Tuning a nanobody against an Immunity 22 family protein

The target was an Immunity 22 family protein from Bacillota, possibly a single domain of it. The binding site spanned helices, strands and loops, mixing hydrophobic side chains with charged ones, many of them acidic. All structures and binding changes described here came from a prediction model, with nothing measured in the lab.

Target sequence: MEKEGVVSLWLGNMESEDFLEDYFSIKYTDDGDSIPSPFIKDFHICMYDIDEDFIEKEFYLKRSDNLEALLTGCSYEEVVIPQMKRFASNTLEMKYNTIIMIYNYEYSGEITNKNENLYEMKYIGAVSYK

Starting nanobody: QVQLQESGGGLVQAGGSLRLSCAASGSTELIFLMGWYRQAPGKEREFVAAILDSGSTYYADSVKGRFTISRDNAKNTVYLQMNSLKPEDTAVYYCAVALFTDPSYTYWGQGTQVTVSS

Residues are numbered sequentially along each chain, without an antibody numbering scheme. At the start, the nanobody's F32 and L52 lay against the target's helical F19 and D22, while its F100 and P103 flanked target P38. Framework residues Y37 and F47 met the target loop carrying N117 and L118. Each step applied one or more mutations to the incumbent, the best design so far, and was judged against it.

1. L52→R was predicted to weaken binding. This CDR2 leucine had packed against the target's F19 and D22, and the model could not place the arginine variant with confidence. Arginine might seem a natural partner for an aspartate, but the position probably needed a compact, nonpolar side chain beside the phenylalanine ring.

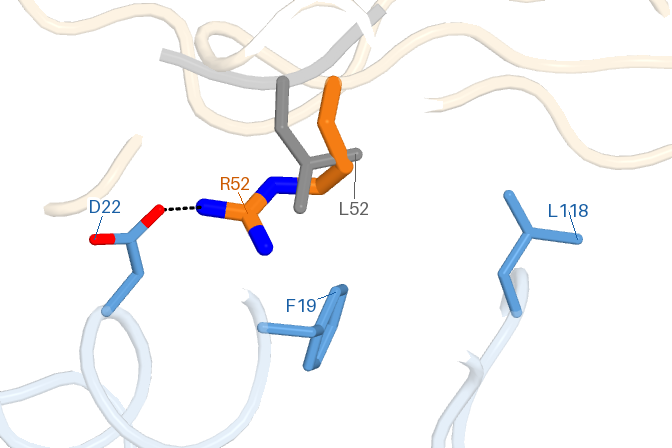
L52→R near target F19, D22 and L118, with the old side chain in gray, the new one in orange and target residues in blue. Here and below, any dashes link polar atoms that lie close in one sampled model; the text counts only contacts that most of the models share.

2. S54→R + F100→Y scored about level with the incumbent, and neither mutation was kept. In CDR2, S54 had hydrogen-bonded to target D22, whereas arginine packed against it and formed a salt bridge. In CDR3, tyrosine rested on target K27 and P38 just as phenylalanine had. The salt bridge may simply have replaced one adequate polar contact with another.

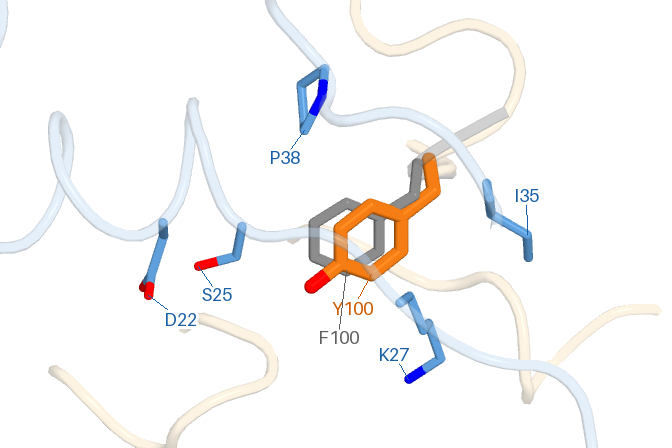
F100→Y with target D22, S25, K27, I35 and P38.

3. F32→K + D53→W was expected to reduce affinity. F32 in CDR1 had packed on the target's F19, D22 and P38, and D53 in CDR2 had formed a salt bridge with its K27. No reliable pose emerged for the variant. Losing either the aromatic packing or the charge pair could explain the drop.

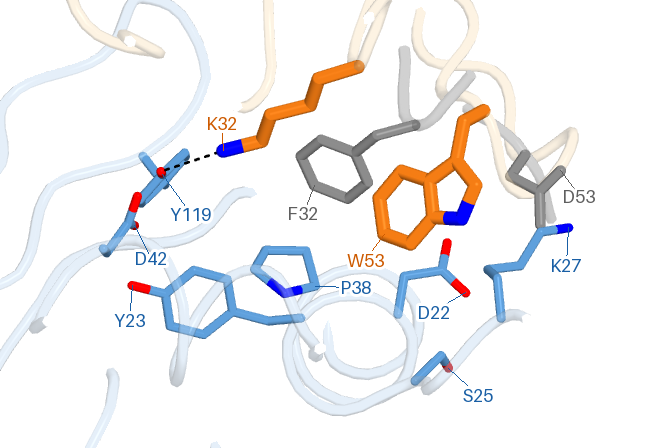
F32→K + D53→W among target D22, Y23, K27 and P38.

4. L33→I + Y58→N made binding less likely, by the model. L33 in CDR1 and Y58 in CDR2 had both leaned on target L118, and Y58 had also packed on target E15 and hydrogen-bonded to S16. Isoleucine branches closer to the backbone than leucine, and asparagine has much less reach than tyrosine. With the new pose uncertain, neither could be singled out.

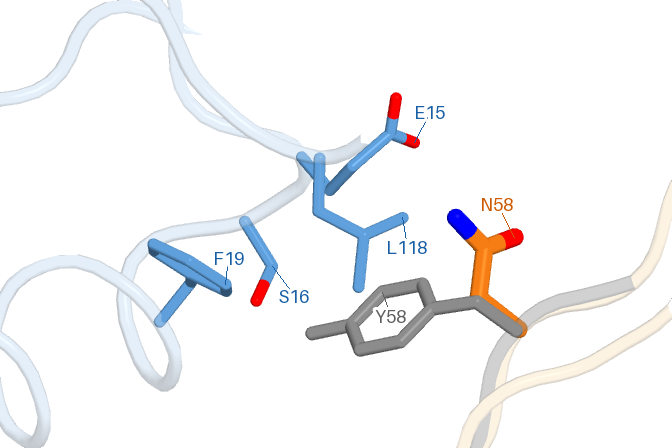
Y58→N laid onto the earlier design's pose, beside target E15, S16, F19 and L118.

5. S56→E scored below the incumbent. The CDR2 serine had only grazed target D18, and the glutamate variant found no convincing pose. A negative charge near D18, on a helix that also carried D22, was plausibly repelled.

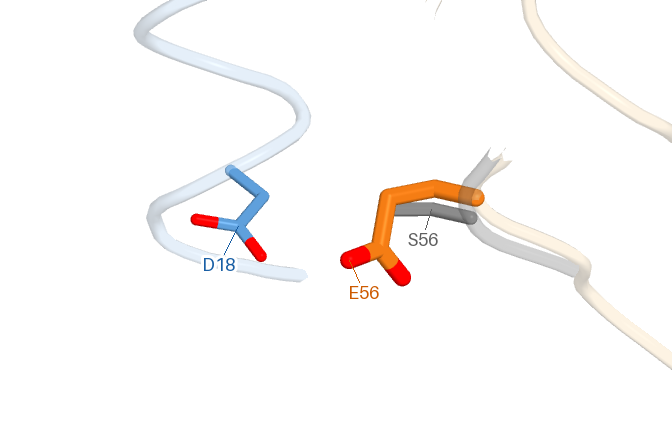
S56→E next to target D18.

6. F32→W + T101→Q was predicted to bind more tightly and became the incumbent. Tryptophan kept the packing on target F19 and P38 and, in place of packing on D22, reached the rings of Y23 and Y119. In CDR3, T101 had brushed target I35 and K41, while glutamine brushed only K41. The larger ring's fit among aromatic neighbors looked the likelier source of the gain, though this step did not separate the mutations.

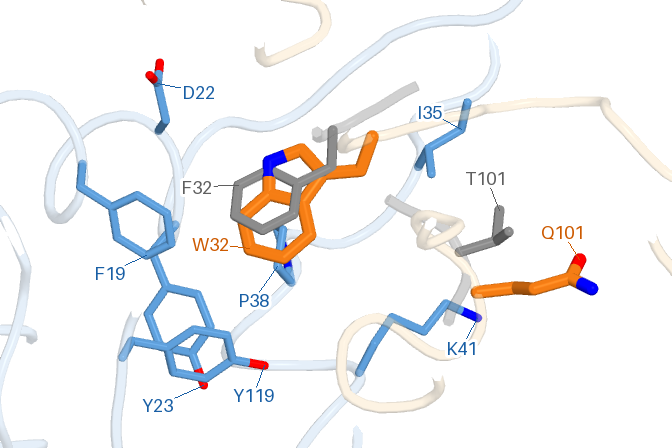
F32→W + T101→Q with target F19, Y23, I35, P38, K41 and Y119.

7. F100→Y, now on its own, left predicted affinity essentially unchanged and was not kept. Either ring packed against the target's K27 and P38. As in step 2, the added hydroxyl seemed to be tolerated without contributing anything.

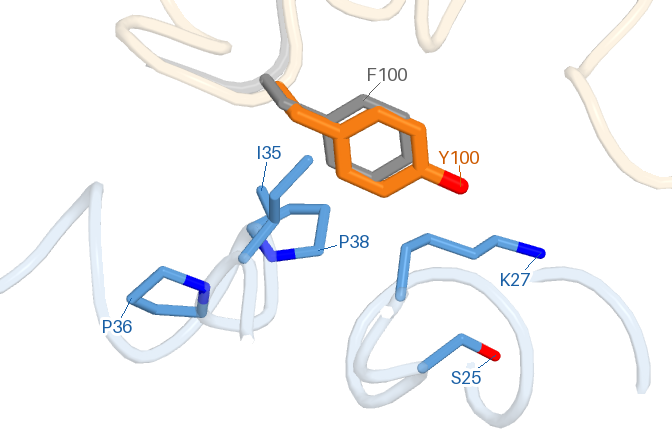
F100→Y near target S25, K27, I35, P36 and P38.

8. F100→G + S104→T was predicted to diminish binding sharply. Glycine removed the ring that had covered target K27 and P38, and probably made CDR3 floppier. Threonine added a methyl group to S104, which had packed against and hydrogen-bonded to target K114. The model gave no trustworthy pose, and either mutation might have been responsible.

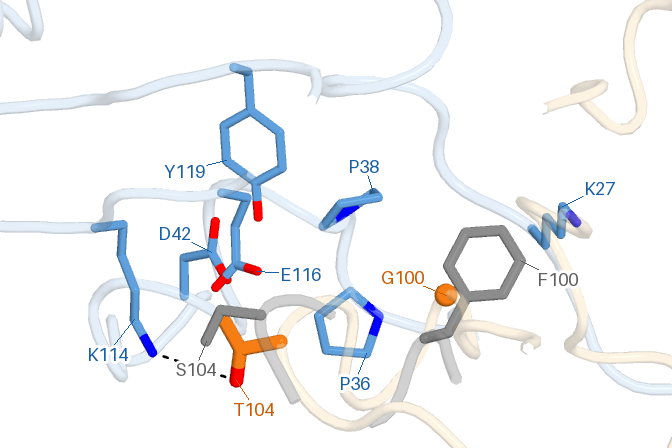
F100→G + S104→T with target K27, P38, D42, K114 and E116.

9. Y58→D scored far below the incumbent. The tyrosine had been packing on target E15 and F19 and hydrogen-bonding to the backbone of F19. The variant could not be docked with confidence. Aspartate was probably too short to preserve those contacts, and it brought a negative charge toward an already acidic patch.

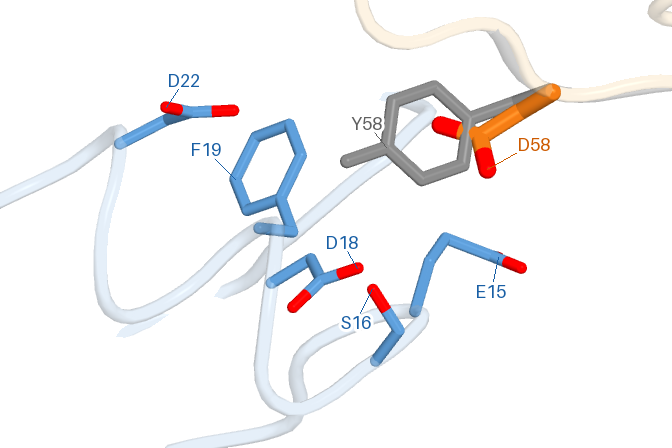
Y58→D laid onto the earlier design's pose, near target E15, S16, D18, F19 and D22.

10. Y58→Q was about as likely to bind as the incumbent, by the model, so tyrosine stayed. Glutamine still packed on target E15 and F19, with its hydrogen bond going to S16. Elsewhere, the nanobody's T106 and W108 engaged target N117 as Y37 lost its hydrogen bond there, and S56 traded its bond to target D22 for packing on D18. Position 58 apparently could do without a ring if the side chain was neutral and long enough.

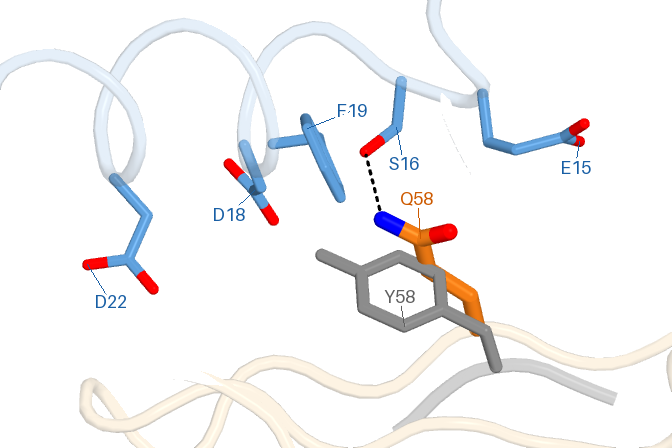
Y58→Q with target E15, S16, D18, F19 and D22.

11. A50→Y + S104→R was expected to reduce affinity substantially. A50 in CDR2 had made only glancing contact with target L118, while S104 had been bonded to target K114. Both replacements added considerable bulk, and arginine put a positive charge beside a lysine. Without a dependable pose, crowding and repulsion both remained possible explanations.

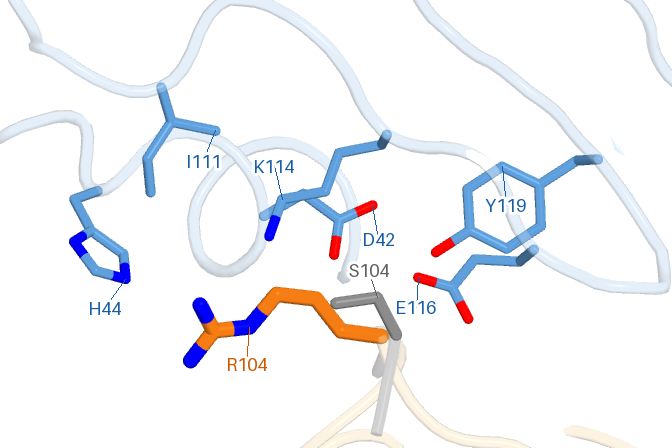
S104→R among target D42, H44, K114, E116 and Y119.

12. S104→H was predicted to bind much more weakly. This time the serine's contact with target K114 was disturbed by a lone mutation, and again no pose was convincing. Together with the threonine and arginine variants, this suggested a tight space suited to a small hydroxyl-bearing side chain, although only histidine was tested alone.

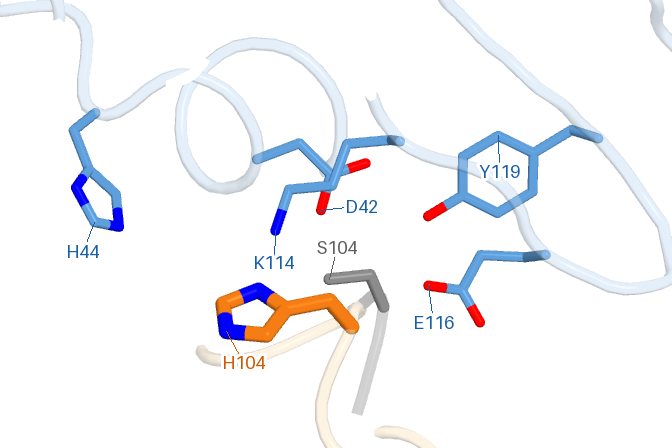
S104→H among target D42, H44, K114, E116 and Y119.

13. P103→K made binding far less likely, by the model. The CDR3 proline had nestled against P38 and K41 on a target helix, and the lysine variant's placement was uncertain. Lysine may have been repelled by K41, and giving up proline's rigid ring may have loosened the loop.

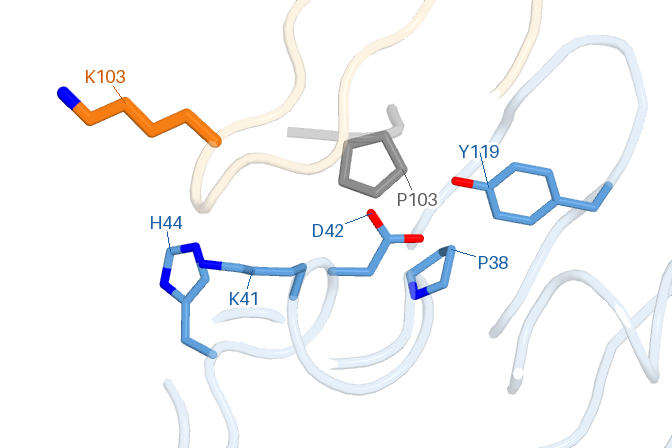
P103→K laid onto the earlier design's pose, near target P38, K41 and D42.

14. S56→N was predicted to boost binding greatly and became the incumbent. Serine had hydrogen-bonded to target D22, and asparagine did the same, so the contacts alone did not explain so large a gain. Its amide may have offered better geometry, without the negative charge that glutamate brought in step 5.

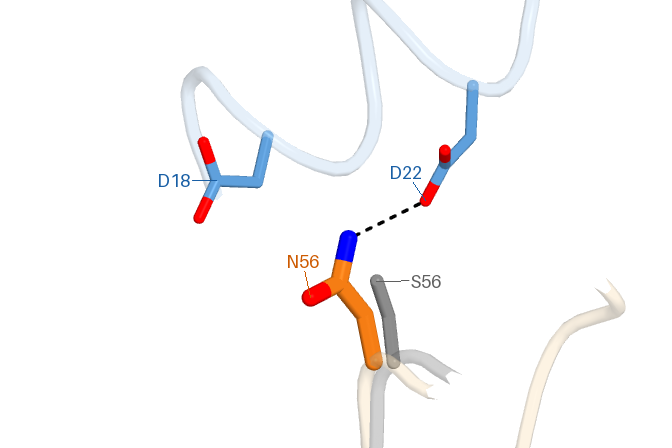
S56→N beside target D18 and D22.

15. A50→Y + Q101→Y scored far below the incumbent. Where alanine had scarcely met target L118, Y50 packed on E15 and F19 and hydrogen-bonded to S16. Y101 packed on target I35, which glutamine had only skimmed. The nanobody's L33 and Y37 gained packing on target L118, and its Y58 on S16. However, Y37 lost its hold on target N117, and Y58 lost its bond to the F19 backbone. The added bulk seemed to displace useful contacts, though neither tyrosine was tested alone.

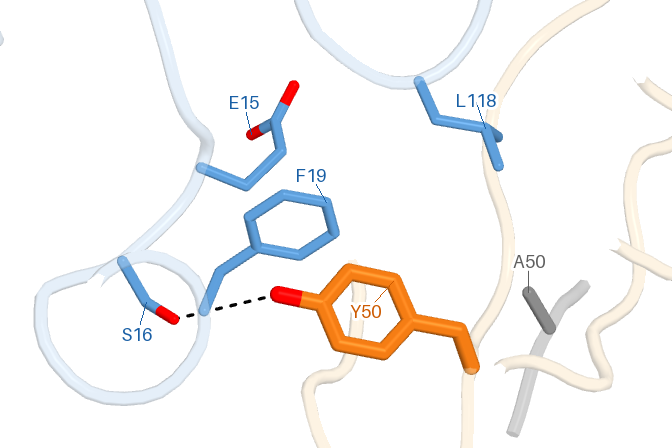
A50→Y with target E15, S16, F19 and L118.

16. Q101→T was expected to enhance affinity and was kept, restoring the original residue. Glutamine had lightly touched target I35 and K41, whereas threonine now packed on I35, perhaps helped by its methyl group. The nanobody's E29 also gained packing on target T29 and a hydrogen bond to the D30 backbone, while W32 bonded to the backbone of target D22. This result strengthened the case that tryptophan had driven the gain in step 6.

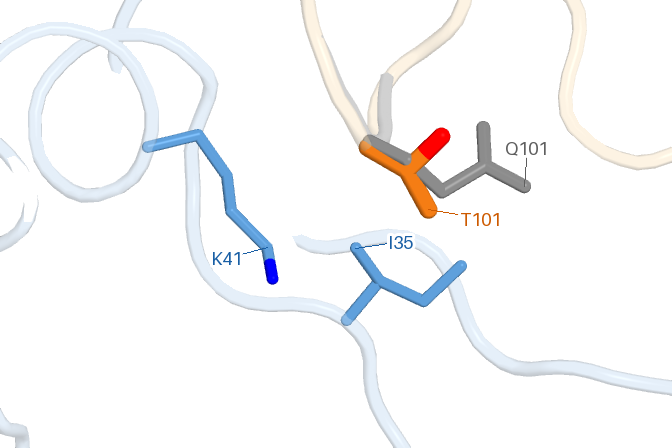
Q101→T beside target I35 and K41.

That last incumbent was the best design overall. It differed from the start only by F32→W + S56→N, had a confidently modelled interface, and was predicted to bind far more tightly.

Final nanobody: QVQLQESGGGLVQAGGSLRLSCAASGSTELIWLMGWYRQAPGKEREFVAAILDSGNTYYADSVKGRFTISRDNAKNTVYLQMNSLKPEDTAVYYCAVALFTDPSYTYWGQGTQVTVSS

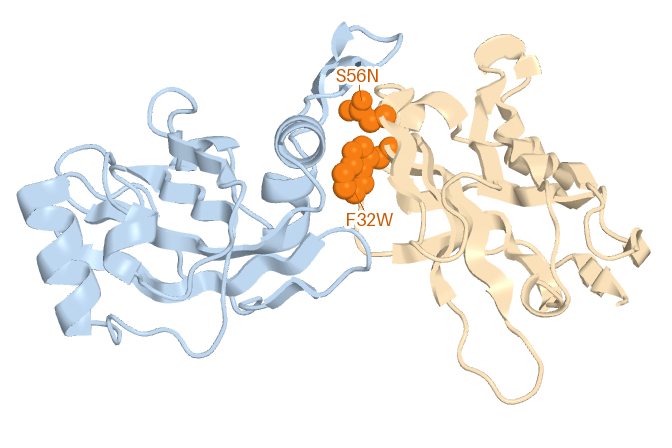
The final complex, with the target in pale blue, the nanobody in pale orange and side chains that differ from the start as orange spheres.

Against this target, the predictions favored aromatic packing bordered by well-placed polar groups. The nanobody did best with tryptophan at 32 against the target's F19, Y23, P38 and Y119, and with leucine at 52 beside F19. Around target D22, the preferred donors were serine at 54 and asparagine at 56, though arginine at 54 appeared tolerable. Position 58 accepted tyrosine or glutamine against target E15 and F19. The best design also retained D53's salt bridge to target K27 and the framework contacts of Y37 and F47 with the N117–L118 loop.

In CDR3, the model favored phenylalanine or tyrosine at 100 over target K27 and P38, threonine at 101 against I35, proline at 103 against P38 and K41, and serine at 104, bonded to D42, K114 and Y119. It argued against acidic side chains at 56 and 58, arginine at 52, lysine at 103 and anything bulky at 104. Tyrosine at 50 was also suspect, although it only appeared alongside other mutations.